Student: The target is a stress responsive protein from Bacteroidota, possibly just one domain of it.

Target sequence: MIRHIVMFKLKQEYSAEEKAKYAAEIKEKLVMLPAKIPVIKKYEVGLDVLQTDRSYDIVLIAEFEDIKALDKYTVHPDHQEAVVLIRKHRNEIAVLDYKF

The starting binder is an antibody Fv: VH: DVQLQESGPSLVKPSQTLSLTCSVTGDLFWDDFWSWIRKFPGNRLEYMGYVLYSGGAEYNPSLKSRISITRDTSKNQYYLDLNSVTTEDTATYYCANELDRYWGQGTLVTVSA VL: DIVLTQSPATLSVTPGNSVSLSCRASQSVGTHLHWYQQKSHESPRLLIKAANTRASGIPSRFSGSGSGTDFTLSINSVETEDFGMYFCQQVHDLLYTFGGGTKLEIK

A model of the two together, with the target as the first chain:
């Protein structure tokens, strides 16, 4: 099994209201993917609640059978649409993939 | 925006390896992936395969024994190697990014003795 | 492989008239279909993504419709700059495939 973890910070110039709006839009887009992408085993999207200077804004935690399944998720057209939305609003991204 | 440009030889002899480079500049994104497509005389397009930033690749089954698509992320370059070419491999070769569906300018490769 | 059949192979039109180009898939591709334009000596240009969404910078006279197996590209009031080749591409299943193209030419 592979666990895929992605965290995003939204653009620094966004107001708190804009960050909340765009984070909700991104979450809504992401949570629809498991129904469309069969290789996803588990999928969780969380929004940060502490909002400190050290906080990221959004986390995605997903599980896949293997790296091939992760690759199929990566290239999936519905996932690509979500990535375009994230790219539009993100400032920073951190990614971690590990076996378990 | 992302810009892509193909480079490599315009003439290759039969049985040799065709090697092309795609150079990418601009606003690169970690979850993008890059493909090679060729256009034959007569306007037929063939999707050859792709490579991910992670190095994972998938190939057209008709080419699978002869094709390799690789990358060097430090140079933002993506490579096509097509082994054992014949005159039927004469085509215009394009690279493309899949996230934005931008195509390079294309490079004509002729395979002849 | 998913086969895409484009028709007609050639379409002659007088500028100012409207046309429709067809792309039929051998099996359902949902809405995962793109349309490209390619003029002589140029790279393909994305016109329509996901069956019905115009790409950035594409004039409103271009529109796409359809889902599943039957897709249409419509060009209202064709302009002289619109002549060239048009291709559909499915991105539903790897590896992606293209239609054979429709040549749009002046009547």
């Amino acid at each position: 099994m592979i666990r895929h973890i992605v965290m995003f910070k939204l653009k620094q110039e966004y107001s708190a209201e804009e960050k909340a709006k765009y984070a909700a839009e991104i979450k809504e887009k992401l949570v629809m993917l498991p129904a469309k992408i069969p290789v996803i085993k588990k999928y969780e999207v969380g929004l940060d609640v502490l909002q400190t200077d050290r906080s990221y804004d959004i986390v995605l935690i997903a599980e896949f059978e293997d790296i091939k399944a992760l690759d199929k998720y990566t290239v999936h057209p519905d996932h690509q649409e979500a990535v375009v939305l994230i790219r539009k609003h993100r400032n920073e991204i951190a990614v971690l993939d590990y076996k378990f | 925006d992302v810009q892509l440009q193909e480079s490599g030889p315009s003439l290759v002899k039969p049985s040799q390896t065709l090697s092309l480079t795609c150079s990418v500049t601009g606003d690169l994104f970690w979850d993008d992936f890059w493909s090679w497509i060729r256009k034959f005389p007569g306007n037929r397009l063939e999707y050859m395969g792709y490579v991910l930033y992670s190095g994972g690749a998938e190939y057209n089954p008709s080419l699978k024994s002869r094709i390799s698509i690789t990358r060097d992320t430090s140079k933002n370059q993506y490579y096509l190697d097509l082994n054992s070419v014949t005159t039927e491999d004469t085509a215009t070769y394009y690279c493309a990014n899949e996230l934005d569906r931008y195509w390079g300018q294309g490079t004509l490769v002729t395979v002849s003795a | 492989d998913i086969v895409l059949t484009q028709s007609p192979a050639t379409l002659s039109v007088t500028p100012g008239n409207s046309v429709s180009l067809s792309c039929r898939a051998s099996q359902s591709v949902g809405t995962h279909l793109h349309w490209y334009q390619q003029k002589s000596h140029e790279s393909p240009r994305l016109l329509i993504k996901a069956a019905n969404t115009r790409a950035s910078g594409i004039p409103s006279r271009f529109s796409g419709s359809g889902s599943g197996t039957d897709f249409t590209l419509s060009i209202n009031s064709v302009e002289t700059e619109d002549f060239g080749m048009y291709f559909c591409q499915q991105v539903h299943d790897l590896l992606y495939t293209f239609g054979g193209g429709t040549k749009l030419e002046i009547k």

Where is the site?

Tutor: Mainly on the target's helical stretch from Lys68 to Arg87, along with loop residue Arg90 and strand residues such as Ile93 and Val95. Numbering is sequential along each chain; binder residues are marked heavy or light, and the rest are the target's. All structures and binding outcomes here are computed, not measured. Each design is compared with the reference, the best so far.

Student: What's the likely effect of heavy p.Phe29Tyr with heavy p.Leu52Phe?

Tutor: Likely a large loss in predicted binding. In CDR-H1, heavy Phe29 rests against Val83, Arg87, Arg90 and Ile93; tyrosine keeps only the first two, perhaps because its hydroxyl fits poorly. In CDR-H2, heavy Phe52 adds Thr74 to leucine's contacts with Asp71 and Val75, but light Leu94 leaves Val75. Either substitution could be responsible.

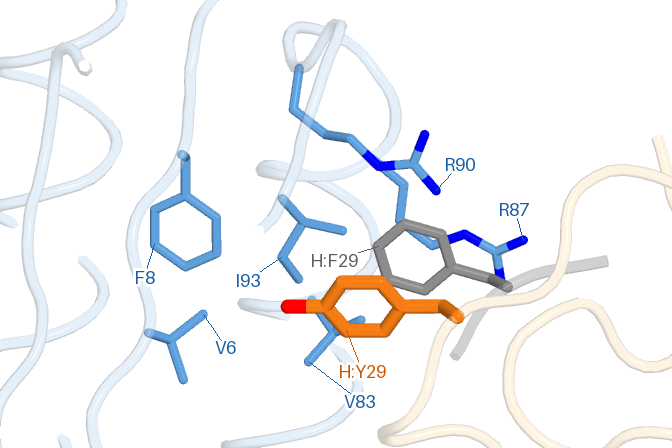
Heavy p.Phe29Tyr near target Val83, Arg87, Arg90 and Ile93, with the old side chain gray, the new orange and target residues blue. Here and below, any dashes link polar atoms that lie close in one sampled model; the description keeps to bonds found in a majority of the models.

Student: What happens to affinity with heavy p.Gly56Phe and heavy p.Leu99Gln?

Tutor: Predicted affinity falls. Heavy Leu99, in CDR-H3, lies against Gln80, Val83, Val84 and Arg87. Glutamine loses the last two, suggesting that a polar amide suits this greasy patch poorly. Heavy Phe56 leans on Asp71, which glycine only grazes, but the salt bridge from heavy Glu58 to Lys68 disappears.

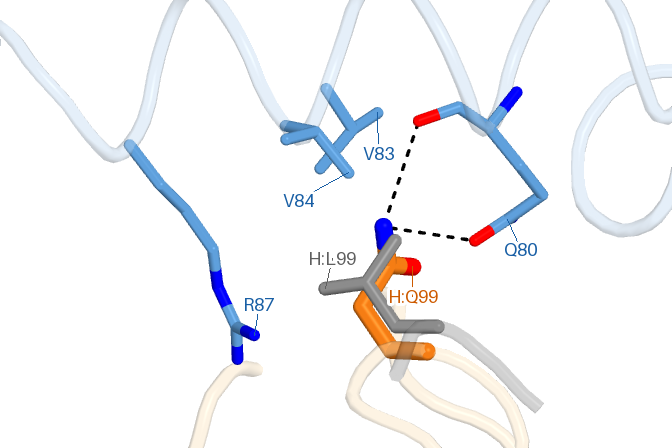
Heavy p.Leu99Gln beside target Gln80, Val83, Val84 and Arg87.

Student: Do heavy p.Tyr50Gly and heavy p.Leu99Phe give better affinity than the reference?

Tutor: No, poorer predicted affinity. Glycine removes the CDR-H2 ring covering Val75. Heavy Phe99 trades Val84 for Thr74, and heavy Phe29 loses most of its packing. New salt bridges from heavy Asp31 to Arg87 and Arg90 apparently cannot compensate.

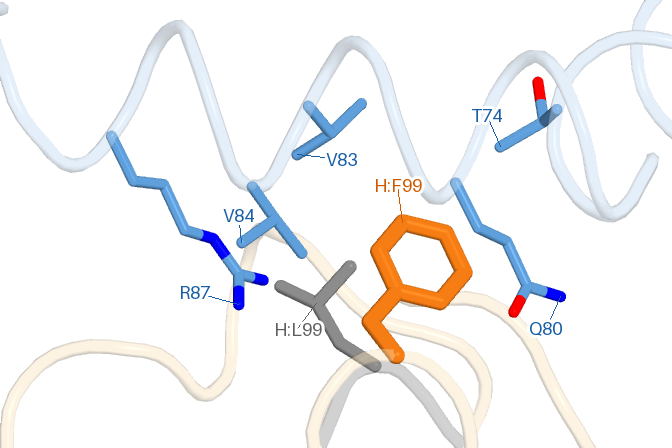
Heavy p.Leu99Phe among target Thr74, Gln80, Val83, Val84 and Arg87.

Student: Are heavy p.Phe33Leu and heavy p.Leu99Gly likely to hurt the interaction?

Tutor: Yes, they are expected to hurt it. Heavy Leu33 keeps phenylalanine's contacts with Val75 and Gln80, but heavy Gly99 merely brushes Gln80 and Val84. Losing that side chain plausibly leaves the helix underpacked, though heavy Glu58 also loses its salt bridge.

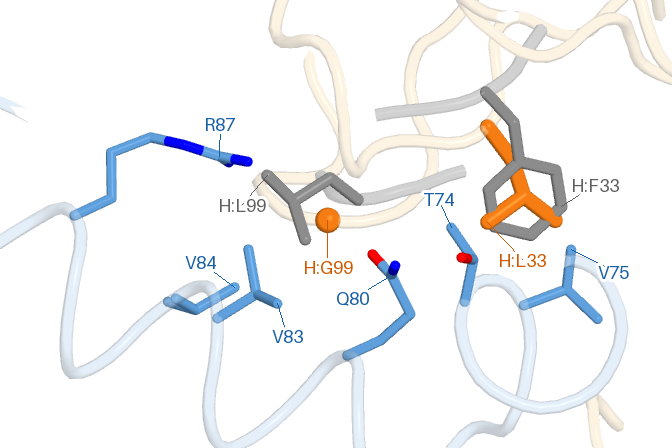
Heavy p.Leu99Gly and p.Phe33Leu with target Val75, Gln80, Val83, Val84 and Arg87.

Student: What's the likely effect of heavy p.Asp27Ser with heavy p.Arg101Tyr?

Tutor: A loss in binding is predicted. Heavy Asp27 only grazes Arg90, and heavy Arg101 only grazes Gln80; neither replacement holds a contact. Heavy Phe29 slips off Val83 and Ile93, and heavy Leu99 off Val84, so these peripheral residues may support the packing indirectly.

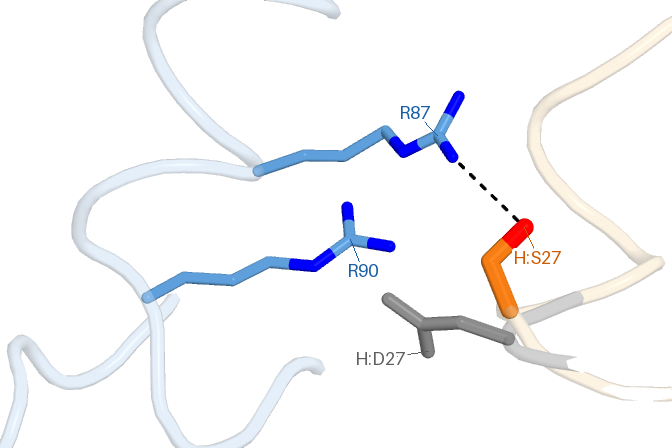
Heavy p.Asp27Ser near target Arg87 and Arg90.

Student: What happens to affinity with heavy p.Asp31Met and heavy p.Gly56Ser?

Tutor: Predicted affinity rises, and this design becomes the reference. Heavy Met31 keeps aspartate's contact with Val83, probably a more comfortable neighbor for a nonpolar side chain, and adds a backbone hydrogen bond to Gln80. Heavy Ser56 hydrogen-bonds to Asp71, as glycine does not. Either could help, and the gain comes despite losing the heavy Glu58 salt bridge.

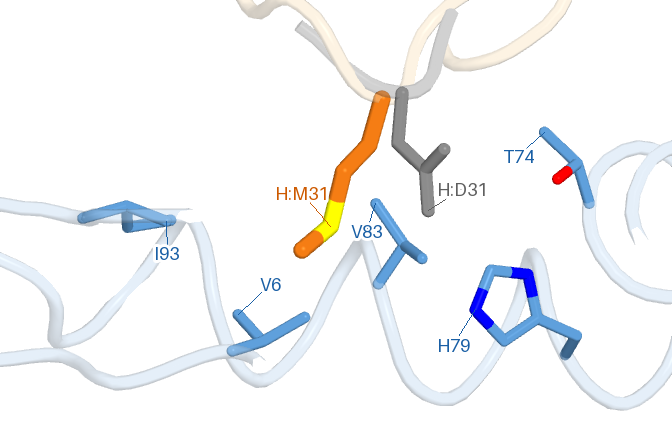
Heavy p.Asp31Met near target Val6, His79, Val83 and Ile93.

Student: Do heavy p.Trp30Tyr and heavy p.Glu98Tyr improve on the new reference?

Tutor: No, affinity is predicted to be poorer. Heavy Tyr30 covers Ile93 and Val95 as tryptophan does, and heavy Tyr98, like glutamate, hardly reaches Gln80. Arg87 even gains polar partners, so the contacts don't explain the loss.

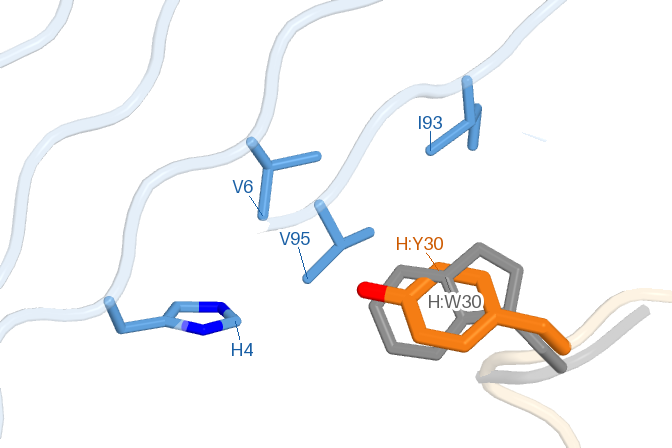
Heavy p.Trp30Tyr by target His4, Val6, Ile93 and Val95.

Student: Are heavy p.Phe29Arg and heavy p.Leu99Met likely to hurt?

Tutor: Yes, the prediction is that they do. Heavy Arg29 swaps the ring's packing for hydrogen bonds involving backbone atoms, and brings its positive charge close to Arg90, where repulsion is plausible. Heavy Met99 retains only Gln80 of leucine's partners, and the binder shifts on the target.

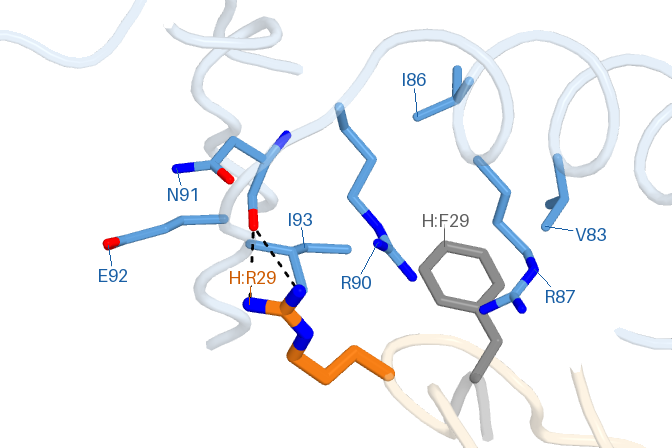
Heavy p.Phe29Arg near target Val83, Arg87, Arg90, Asn91 and Ile93.

Student: What's the likely effect of heavy p.Trp30Phe with heavy p.Ser54Lys?

Tutor: A loss in predicted binding. Heavy Lys54 forms a salt bridge with Asp71, which serine scarcely reaches. But heavy Phe30 trades Val95 for Val83, while heavy Phe29 and Met31 both lose Val83. The rearranged CDR-H1 packing may outweigh the new charge pair.

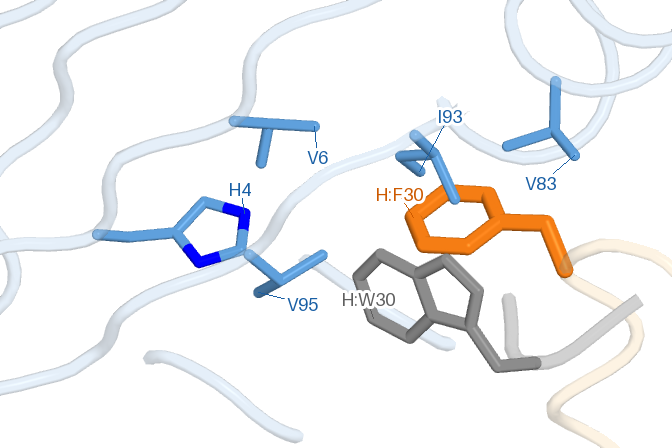
Heavy p.Trp30Phe near target Val83, Ile93 and Val95.

Student: What happens to affinity with heavy p.Ser54Arg and heavy p.Ala57Thr?

Tutor: It is predicted to rise, so both substitutions enter the reference. Heavy Arg54 turns serine's glancing contact into a salt bridge with Asp71, this time with no packing lost. Heavy position 57 has no steady contact before or after, making arginine the likelier contributor, though neither is tested alone.

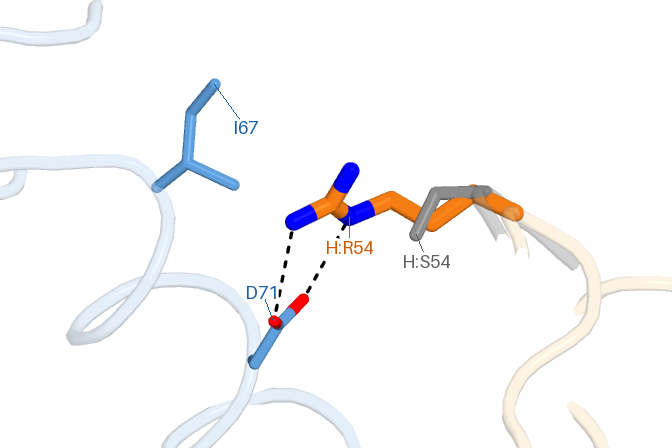
Heavy p.Ser54Arg beside target Ile67 and Asp71.

Student: Do heavy p.Phe29Asp and light p.Ala55Glu give better affinity than that?

Tutor: No, poorer predicted affinity. Heavy Asp29 pairs with Arg90 but gives up all the ring's packing, so matching the charge seems insufficient. Light position 55 stays off the target. Two salt bridges present in the reference also vanish: heavy Asp27 to Arg90, and light Lys49 to Glu81.

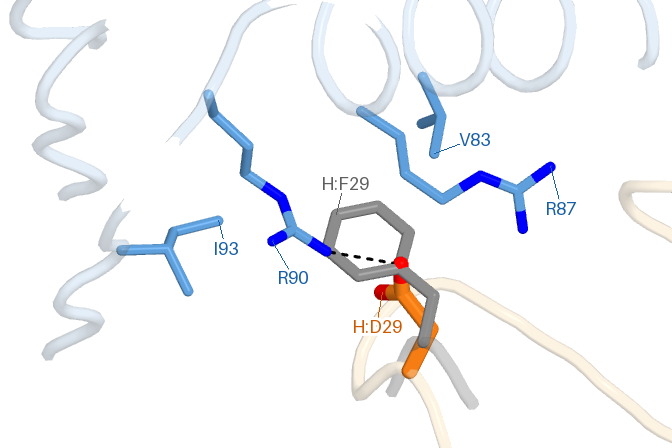
Heavy p.Phe29Asp near target Val83, Arg87, Arg90 and Ile93.

Student: Are heavy p.Asp100Thr and light p.Asn52Ser likely to hurt?

Tutor: Yes, they are predicted to weaken binding. Neutral threonine cannot keep heavy Asp100's salt bridge with Arg87, and heavy Leu99 loses that arginine too. Heavy Asp27 and Asp32 pair with it instead, so where the partner charge sits may matter. Light position 52 makes no steady contact either way.

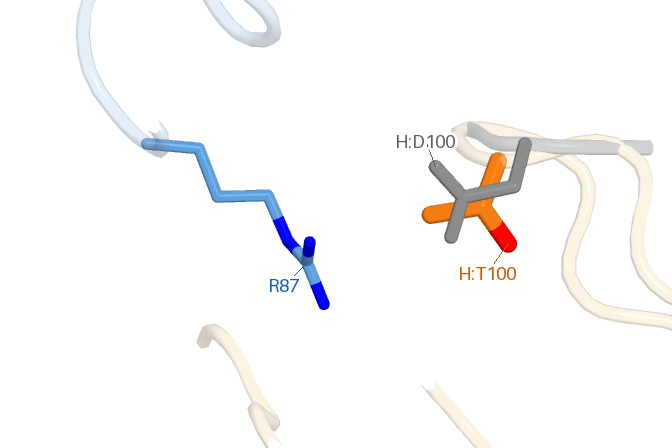
Heavy p.Asp100Thr beside target Arg87.

Student: What's the likely effect of heavy p.Trp30Tyr with heavy p.Met31Phe?

Tutor: A gain in binding is expected, making this the reference. Heavy Phe31 keeps methionine's contacts with Val83 and Ile93 and the backbone bond to Gln80, while reaching His4 and Val6. The ring plausibly fills the space between helix and strands better. Heavy Tyr30 again just preserves tryptophan's contacts, and appears earlier in a design predicted to be weaker, which points toward phenylalanine without isolating it.

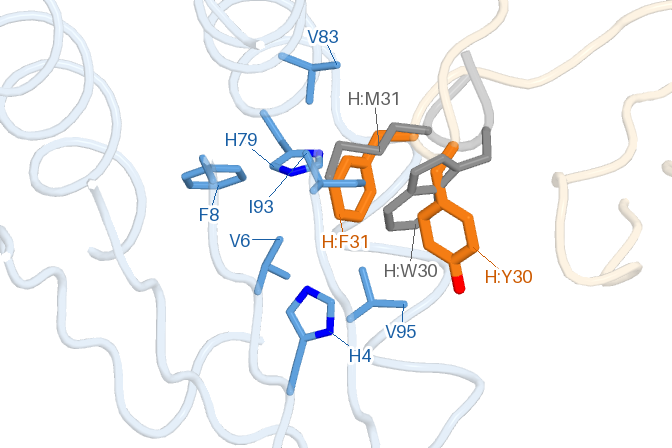
Heavy p.Met31Phe and p.Trp30Tyr with target His4, Val6, Val83, Ile93 and Val95.

Student: What happens to affinity with heavy p.Phe31Leu and light p.Val91His?

Tutor: Predicted affinity falls. Heavy Leu31 holds only Val83, losing the strand contacts and the Gln80 bond, so being hydrophobic seems insufficient without reach. Light His91, in CDR-L3, skims Pro77 as valine does, and light Lys49 loses its salt bridge.

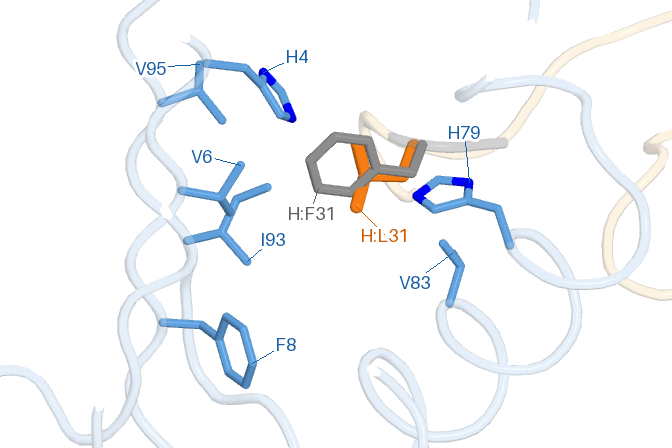
Heavy p.Phe31Leu near target His4, Val6, Val83 and Ile93.

Student: Do heavy p.Phe29Ile and heavy p.Arg54Pro give better affinity than the reference?

Tutor: No, it is expected to be poorer. Heavy Phe29 spans Val83, Ile86, Arg87, Arg90 and Ile93 in the reference; shorter, branched isoleucine keeps only Arg87. Proline forfeits heavy Arg54's salt bridge with Asp71, plus the Leu70 packing and Thr74 hydrogen bond it makes by now. Both losses could contribute.

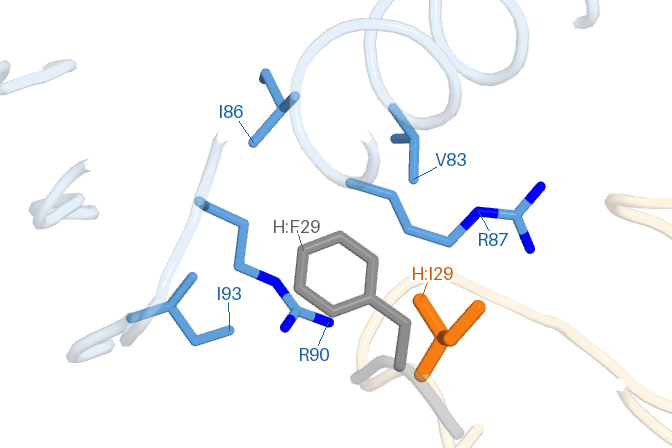
Heavy p.Phe29Ile near target Val83, Ile86, Arg87, Arg90 and Ile93.

Student: Which design is best overall?

Tutor: The one carrying heavy p.Trp30Tyr, p.Asp31Phe, p.Ser54Arg, p.Gly56Ser and p.Ala57Thr. Its modelled interface is confident, and it is predicted to bind far better than the start.

Final sequences: VH: DVQLQESGPSLVKPSQTLSLTCSVTGDLFYFDFWSWIRKFPGNRLEYMGYVLYRGSTEYNPSLKSRISITRDTSKNQYYLDLNSVTTEDTATYYCANELDRYWGQGTLVTVSA VL: DIVLTQSPATLSVTPGNSVSLSCRASQSVGTHLHWYQQKSHESPRLLIKAANTRASGIPSRFSGSGSGTDFTLSINSVETEDFGMYFCQQVHDLLYTFGGGTKLEIK

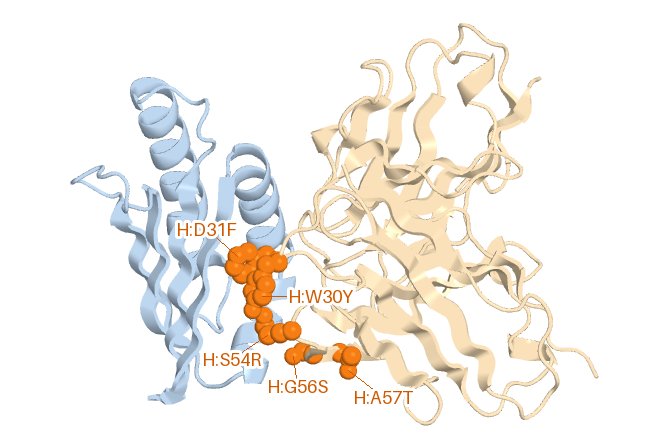
The final complex, with the target pale blue, the binder pale orange and side chains differing from the start as orange spheres.

Student: What does this target want from a binder?

Tutor: With the caution that substitutions come in pairs, the predictions favor an aromatic CDR-H1 across helix and strands: phenylalanine at heavy 29 against Val83 and the arginine stems, tyrosine or tryptophan at heavy 30 over Ile93 and Val95, and phenylalanine at heavy 31 reaching His4 and Val6. They favor heavy Leu99 on Val83 and Val84, with heavy Phe33, Tyr50 and Leu52 around Val75.

Around that core, they favor heavy Arg54 and Ser56 facing Asp71, heavy Asp100 facing Arg87, heavy Asp27 facing Arg90, light Lys49 facing Glu81, and light His32 by Pro77 and Asp78. They disfavor shrinking the core side chains, placing positive charge beside Arg90, and trading snug packing for extra salt bridges.